A two-helix minibinder against a Sphingomonas flavalba hemerythrin domain-containing protein

The starting design is a 63-residue minibinder whose two helices, joined by an acidic loop, lie against a helical face of a hemerythrin domain-containing protein from Sphingomonas flavalba. All structures and binding effects here are computational predictions, with no experimental measurements behind them.

Target sequence: MSIRTILSADHAELGLLCTEMIALVDRSAPGDIAAIATLRWRLARRITQHLALEDEYIYRPAADGTLPRLGAAAAVVKDELGELYAAYQAHIVKWPGDRLTADWAAFRAEATALLARLQARIRREDEDLYPLLPE

Starting design: MSKKDEKLYEKFRKFLVPDLKAYRSTIGGDDDDDDDDDDVEEVLHKIFKKIKKDKKKLKKKKK

Computed backbone of the complex, before any changes:
Amino acid sequence: MSIRTILSADHAELGLLCTEMIALVDRSAPGDIAAIATLRWRLARRITQHLALEDEYIYRPAADGTLPRLGAAAAVVKDELGELYAAYQAHIVKWPGDRLTADWAAFRAEATALLARLQARIRREDEDLYPLLPE
Amino acid sequence: MSKKDEKLYEKFRKFLVPDLKAYRSTIGGDDDDDDDDDDVEEVLHKIFKKIKKDKKKLKKKKK
């Protein structure tokens, strides 16, 4: 098992959750609010795990010089993920369950946009960052 | 747990406590206890335990 394998497996699971969540919110009217809440909580836990893994295997080694090929790229990725993590928390706080049903179209648009940002981040890491990791 | 790990842990706790409260509020759980932090502690303990376990496996493969 390698560092790249550990991180890529976490990416695959995170991507599946994003796909499931998009399918739940891709409706013209509110659907299963409990399922949305369950997936939002699962995604919060999974994003947290992903950040913890990247901090241990990418950000700390890049900062201490252990992975010199990653230096500047790792710093940019860390800042961008920090912003996305904060945006996700703001989204959860902004959209409690009763507001979801009251203003579904606005919730759907914001949730869809945020999940697309997360998916794009995953693809960039897979394409630009993870190939620089040792196997 | 190192000081760096403690700072990261506290950052994640501050993220997860509101998220859990939002989840419980939505599914209709009437939990008036102050146990929300305990559930978040369990989540974070599992995350950091996984990292520690994976690191031991990586080091063993080096030999």

Binder helix 1 runs from target Arg60 and Asp55, past Thr48 and Tyr85, to Trp41 and Ala37. Helix 2 returns along target Arg45, Gln49 and Glu56 and ends near the target's N-terminus. Below, substituted residues always belong to the binder, and the partners they contact belong to the target.

1. A22D replaces Ala22 in helix 1, which only grazes target Ile92. Predicted affinity decreases sharply. The candidate has no reliable bound structure, possibly because a carboxylate is costly to bury beside the nonpolar Ile92.

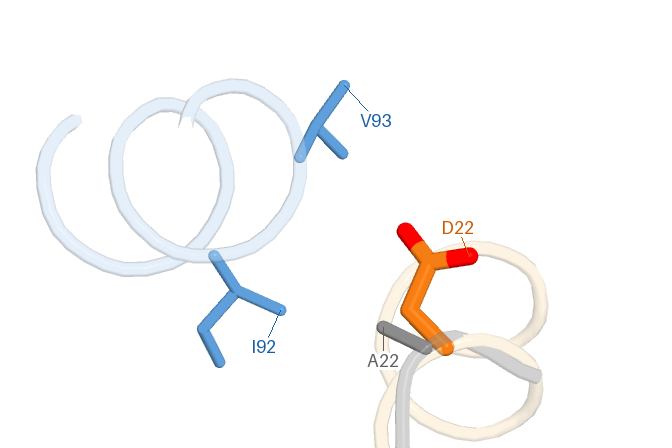
A22D laid onto the earlier pose, with the old side chain in gray, the new one in orange, and target Ile92 and Val93 in blue. The close-ups each come from a single predicted structure, whose polar contacts are dashed; the description keeps to bonds found in a majority of the models.

2. D19F changes Asp19, which lies in helix 1 against target Trp41, Ala44 and Ile92. Predicted affinity increases, and this candidate becomes the working design. Phe19 keeps those partners and adds Tyr88, while binder Pro18 and Ala22 settle against Ile92, although binder Thr26 loses its hydrogen bond to Gly97. An aromatic ring probably suits this hydrophobic patch better than a charge that must shed water to fit.

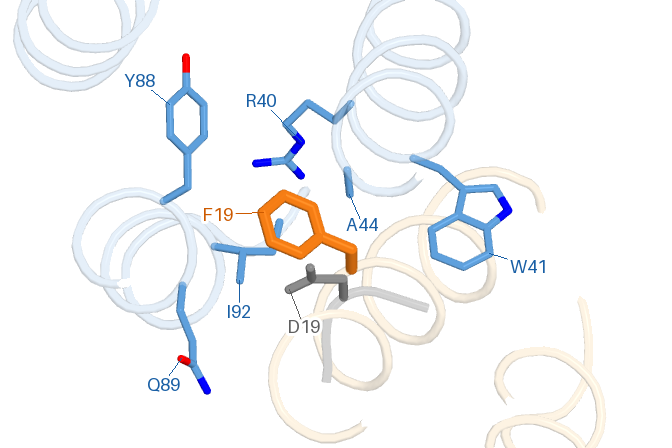
D19F among target Trp41, Ala44, Tyr88 and Ile92.

3. D5Q/L16N/F19L/K61M alters Asp5, salt-bridged to target Arg60; Leu16, on Trp41, Ala44 and Thr48; Phe19, in its hydrophobic patch; and Lys61, which brushes Met1. The result is a large decrease in predicted affinity. The binder shifts, the salt bridge disappears, Asn16 makes only faint contact and Leu19 misses Ala44 and Tyr88. Poorer packing along helix 1 is a likely cause, though the substitutions cannot be judged separately here.

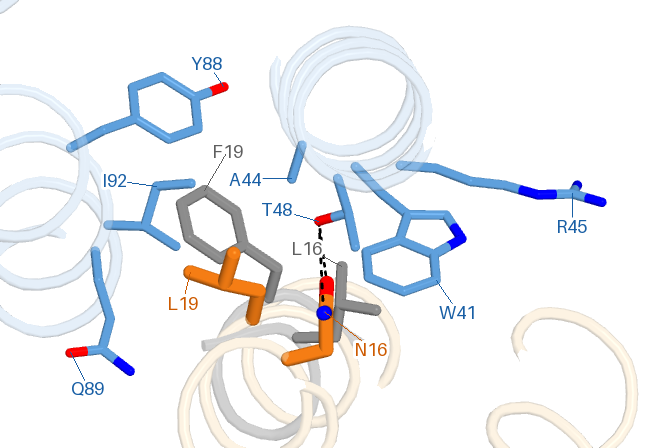
F19L and L16N near target Trp41, Ala44, Thr48 and Ile92.

4. K14V/Y23A/K50D/D54F spans both helices. Lys14 has a backbone hydrogen bond to target Gln89, Tyr23 covers Ala37, Thr38 and Trp41, Lys50 meets Gln49, and Asp54 meets Ile6. Predicted affinity decreases steeply. Phe54 gains Tyr57, but Val14 and Ala23 scarcely reach the target and Asp50 has no lasting partner. These losses may outweigh the added contact.

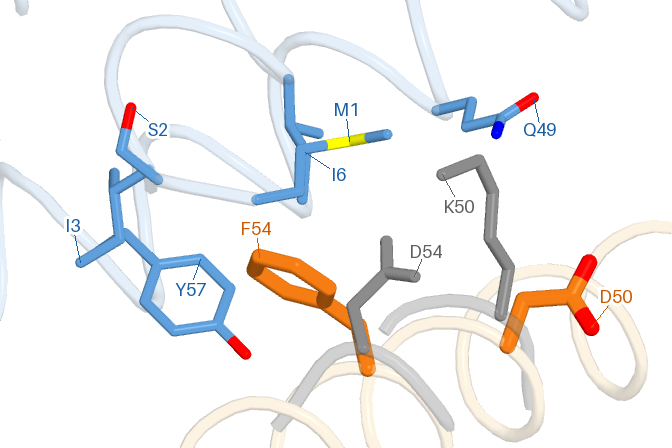
D54F and K50D with target Ile6, Gln49 and Tyr57.

5. L16N alone replaces the leucine resting on target Trp41, Ala44 and Thr48. Predicted affinity decreases greatly, and the binder can no longer be placed with confidence. Asparagine is close to leucine in size, so the likely problem is a polar amide where nonpolar packing is needed. This substitution could also account for much of the loss in candidate 3.

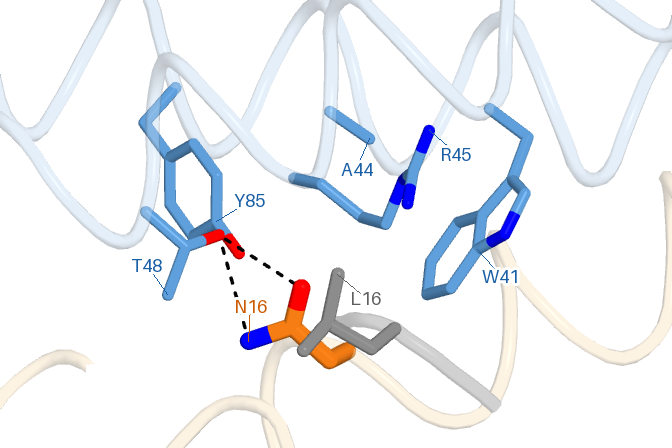
L16N beside target Trp41, Ala44 and Thr48.

6. F12V exchanges the helix 1 ring that contacts target Thr48, Leu51, Ala52 and Tyr85. A large decrease in predicted affinity follows. Val12 reaches only Thr48, and binder Asp5 and Leu8 lose their hold on Arg60 and Asp55. Valine appears too short to span the site and anchor this end of the helix.

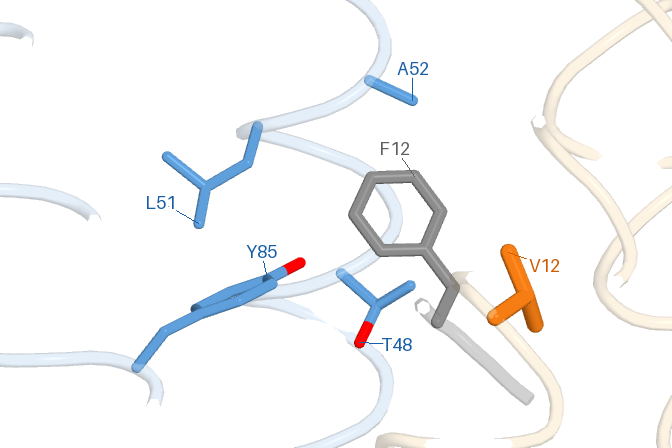
F12V with target Thr48, Leu51, Ala52 and Tyr85.

7. L16Q/V40M/D54M/K55Y changes Leu16, on target Trp41, Ala44 and Thr48; Val40, which has no regular partner; Asp54, on Ile6; and Lys55, which touches Tyr57 and forms a salt bridge with Glu56. Predicted affinity decreases sharply, and no dependable pose emerges. Another amide at position 16 is a plausible cause, and removing the charge at 55 may add to it.

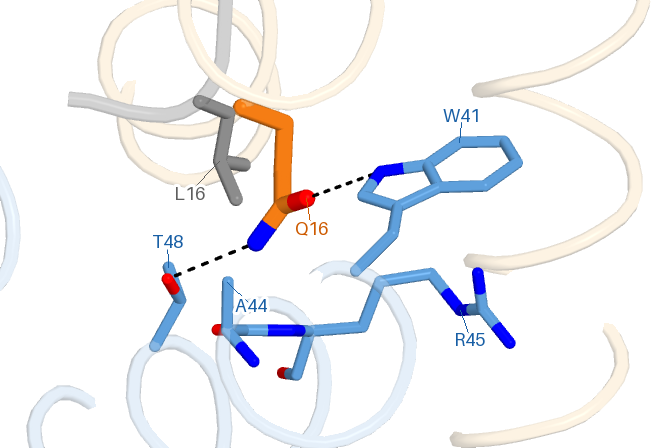
L16Q near target Trp41, Ala44, Arg45 and Thr48.

8. Y23L swaps the tyrosine late in helix 1 that covers target Ala37, Thr38 and Trp41. Predicted affinity decreases by a wide margin. The pose is too uncertain to assign contacts, but hydrophobicity alone seems insufficient here: leucine lacks tyrosine's reach, hydroxyl and flat aromatic face.

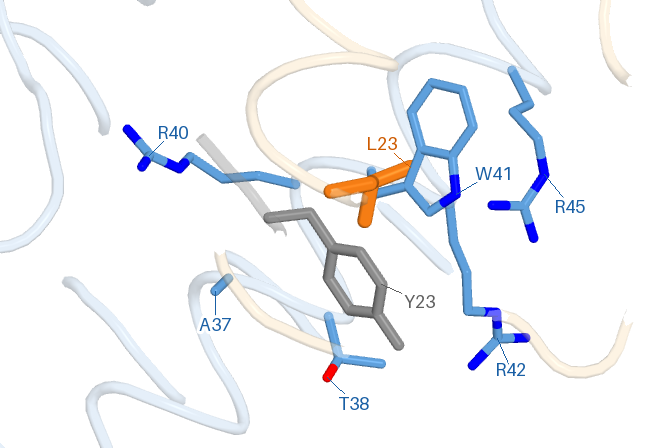
Y23L laid onto the earlier pose, beside target Ala37, Thr38 and Trp41.

9. F12Y/F15Q/T26N/I47E replaces Phe12, in the site around target Leu51; Phe15, on Ala44, Tyr85, Tyr88 and Gln89; Thr26, on Ile33 and Ala37; and Ile47, on Thr48 and Gln49. The candidate shows a steep decrease in predicted affinity. Tyr12 hydrogen-bonds to Gln49, Asn26 to the Gly97 backbone, and Glu47 forms salt bridges with Arg45 and Arg46. However, Tyr12 leaves Leu51, Ala52 and Tyr85, suggesting that the new polar bonds do not repay the lost packing.

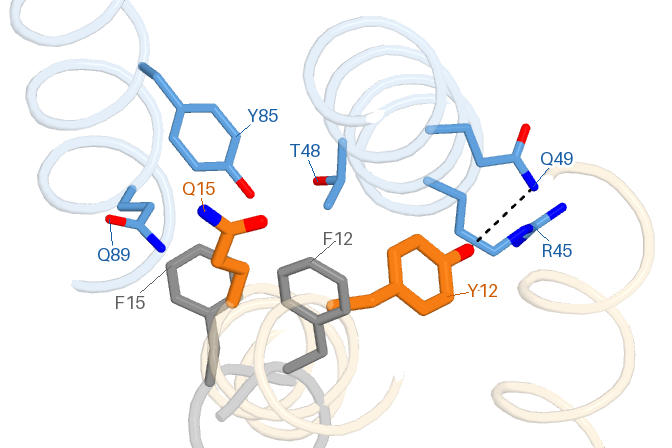
F12Y and F15Q near target Thr48, Gln49 and Tyr85, with the old binder laid onto the new pose.

10. L8Q/K11V/L16W/K50N involves Leu8, on target Asp55; Lys11, on Tyr85; Leu16, between Trp41 and Thr48; and Lys50, on Gln49. Predicted affinity decreases greatly, with no trustworthy placement of the binder. Tryptophan may be too bulky for the space leucine fills, but the other substitutions could also be responsible.

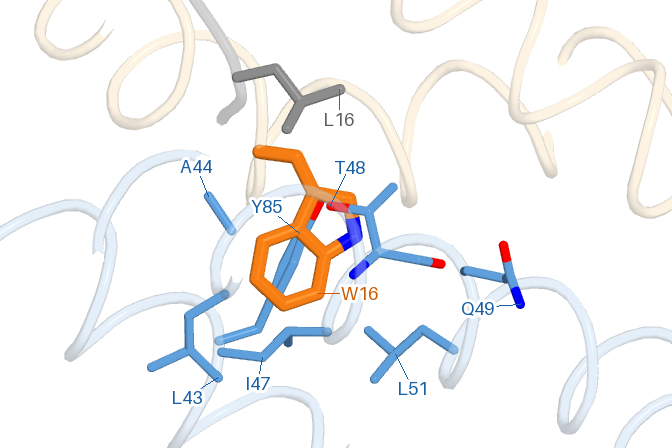
L16W laid onto the earlier pose, near target Ala44, Thr48 and Tyr85.

11. D5K/K11Y/L20A/L44N changes Asp5, paired with target Arg60; Lys11, on Tyr85; Leu20, on Trp41; and Leu44, which skims Thr48. Predicted affinity decreases sharply. Tyr11 and Ala20 keep the same partners, while Lys5 hardly meets Arg60 and Asn44 has no steady contact. Turning a salt bridge into a pair of positive charges probably hurts, and removing two leucines might loosen the binder's own fold.

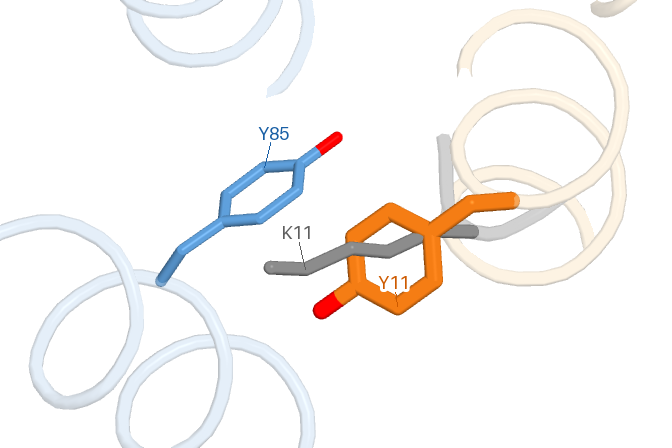
K11Y beside target Tyr85.

12. L8A/F19M/A22G/K61R alters Leu8, on target Asp55; Phe19, in the patch around Trp41 and Tyr88; Ala22, on Ile92; and Lys61, just touching Met1. There is a large decrease in predicted affinity. Met19 retains the ring's partners and adds Gln89, but Ala8, Gly22 and Arg61 make no lasting contact. Lost packing and glycine's tendency to destabilize helices may both contribute.

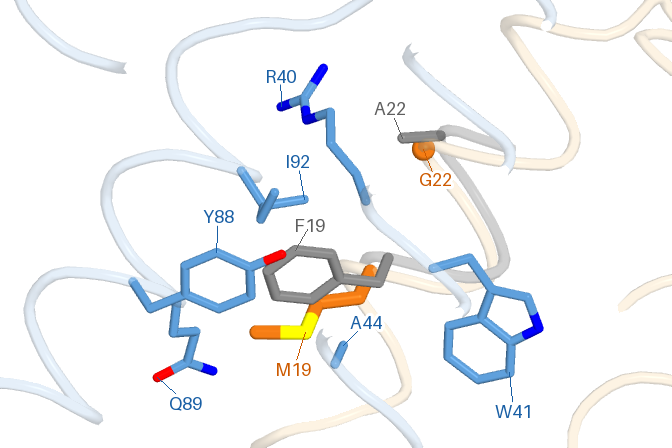
F19M and A22G with target Trp41, Tyr88, Gln89 and Ile92.

13. K4R/F15M/F48Y/K62N replaces Lys4, which brushes target Arg60; Phe15, on Ala44, Tyr85, Tyr88 and Gln89; Phe48, which grazes Ala52; and Lys62, which has no regular partner. Predicted affinity increases, so all four substitutions join D19F in the working design. Arg4 forms a salt bridge with Asp55, despite lying near the positive Arg60 and Lys78. Met15 rests on Tyr85 and Gln89, with a backbone hydrogen bond to the latter, while Tyr48 and Asn62 make no steady contact. The new polar bonds may explain the gain, but no substitution is tested alone.

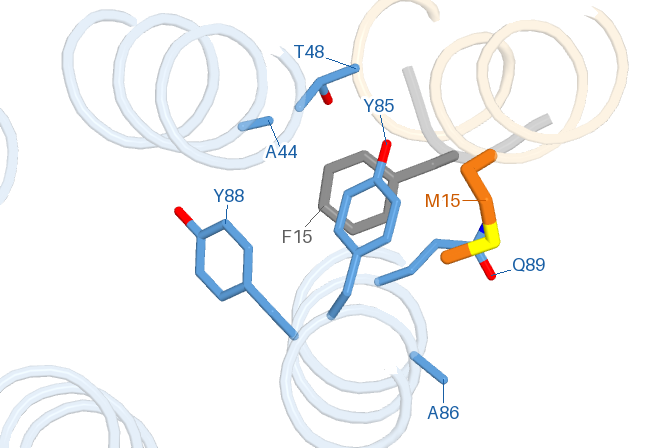
F15M among target Ala44, Tyr85, Tyr88 and Gln89.

14. L8A changes only the leucine lying against target Asp55. Relative to the new working design, predicted affinity decreases steeply. Ala8 scarcely reaches Asp55, binder Arg4 loses its salt bridge, and binder Phe12 parts from Tyr85. Although leucine faces a charged residue, its bulk seems to hold the neighboring contacts in position.

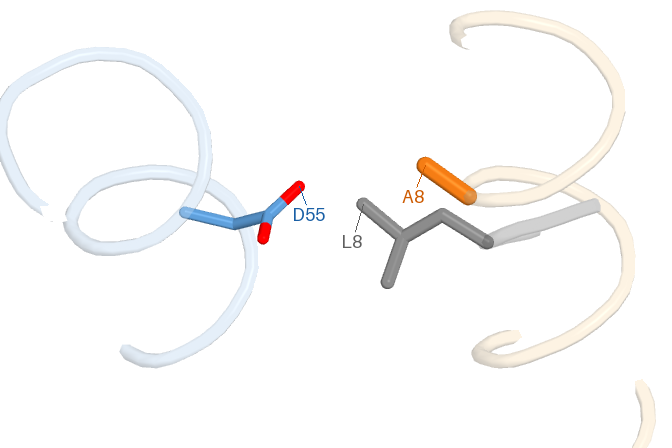
L8A beside target Asp55.

15. L58H replaces the leucine near the end of helix 2 that sits on target Ser2, Ile6 and Tyr57. Predicted affinity decreases greatly. His58 instead touches Ile3 and hydrogen-bonds to the Met1 backbone. That bond is probably poor compensation for nonpolar packing against Ile6 and Tyr57.

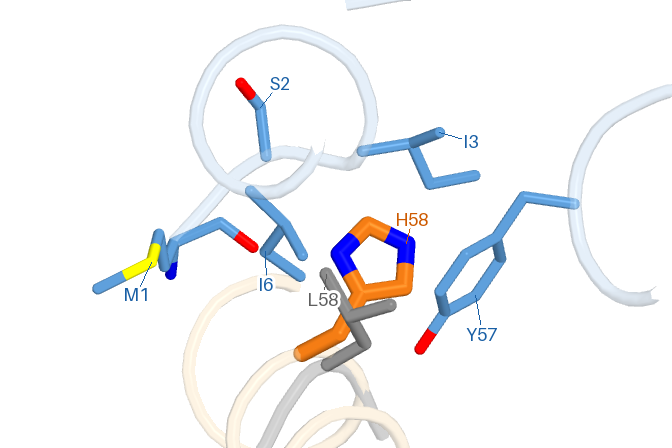
L58H with target Met1, Ser2, Ile3, Ile6 and Tyr57.

16. Y9L/L16T/D35N/L58S changes Tyr9, lightly touching target Ala52; Leu16, on Trp41 and Thr48; loop residue Asp35, skimming Trp41 and Arg45; and Leu58, on Ser2, Ile6 and Tyr57. Predicted affinity decreases sharply, and the bound arrangement is uncertain. Both leucines become small polar residues, a likely cause given candidates 5 and 15.

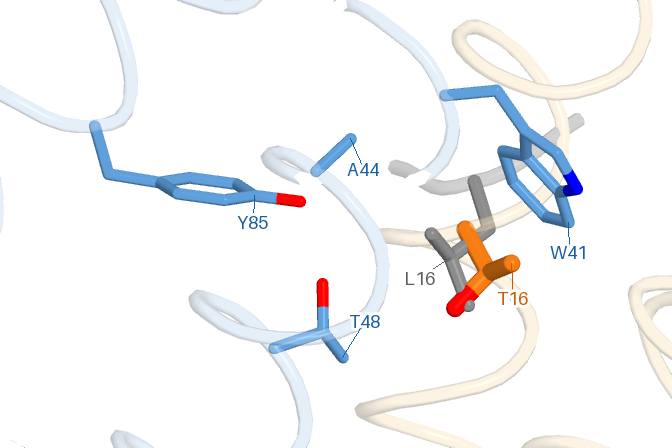
L16T near target Trp41, Ala44, Thr48 and Tyr85.

17. K50Y exchanges the helix 2 lysine that lies along target Gln49 and Leu53. The decrease in predicted affinity is large. Tyr50 keeps Leu53, leaves Gln49, reaches Ile6 and makes a backbone hydrogen bond to Tyr57, while binder Arg4 loses its salt bridge to Asp55. Accommodating the ring may displace the binder, but the contacts do not clearly explain so large a loss.

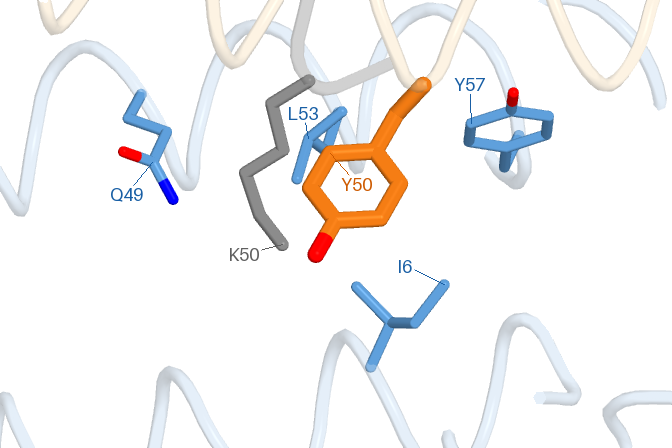
K50Y among target Ile6, Gln49, Leu53 and Tyr57.

The best design overall is candidate 13, which carries K4R/F15M/D19F/F48Y/K62N. Its predicted affinity is higher than that of the starting design, and its interface is modelled with confidence.

Final design: MSKRDEKLYEKFRKMLVPFLKAYRSTIGGDDDDDDDDDDVEEVLHKIYKKIKKDKKKLKKKNK

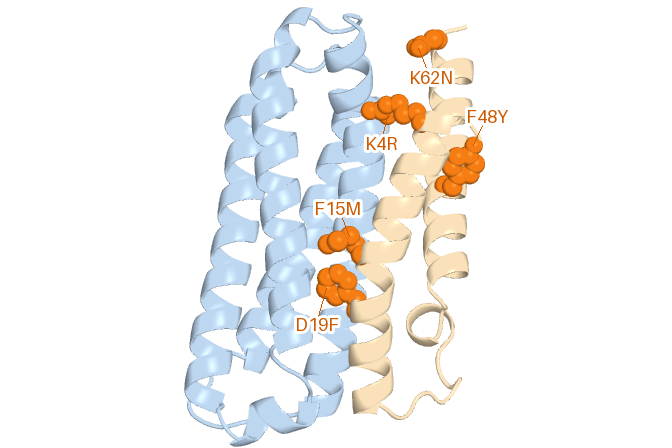
The final complex, with the target in pale blue, the binder in pale orange and side chains that differ from the start as orange spheres.

The predictions favor a binder with a continuous hydrophobic stripe along helix 1: Leu8 against target Asp55, Phe12 spanning Thr48, Leu51, Ala52 and Tyr85, Leu16 between Trp41 and Thr48, and Tyr23 over Ala37, Thr38 and Trp41. At binder position 19, facing target Trp41, Tyr88 and Ile92, they prefer phenylalanine to aspartate, the only gain traced to one substitution. On helix 2 they favor the nonpolar Leu58 against target Ile6 and Tyr57, and a flexible lysine over tyrosine at position 50. Binder Met15 and the salt bridges from Arg4 and Asp5 to target Asp55 and Arg60 fit the best design, though their support comes only from combined substitutions.

The predictions disfavor shrinking binder positions 8 and 12, replacing the ring at 23 with leucine, placing polar side chains at 16 or 58, and putting aspartate at 22. In these candidates, added hydrogen bonds do not appear to make up for losing the packing at positions 12 and 58.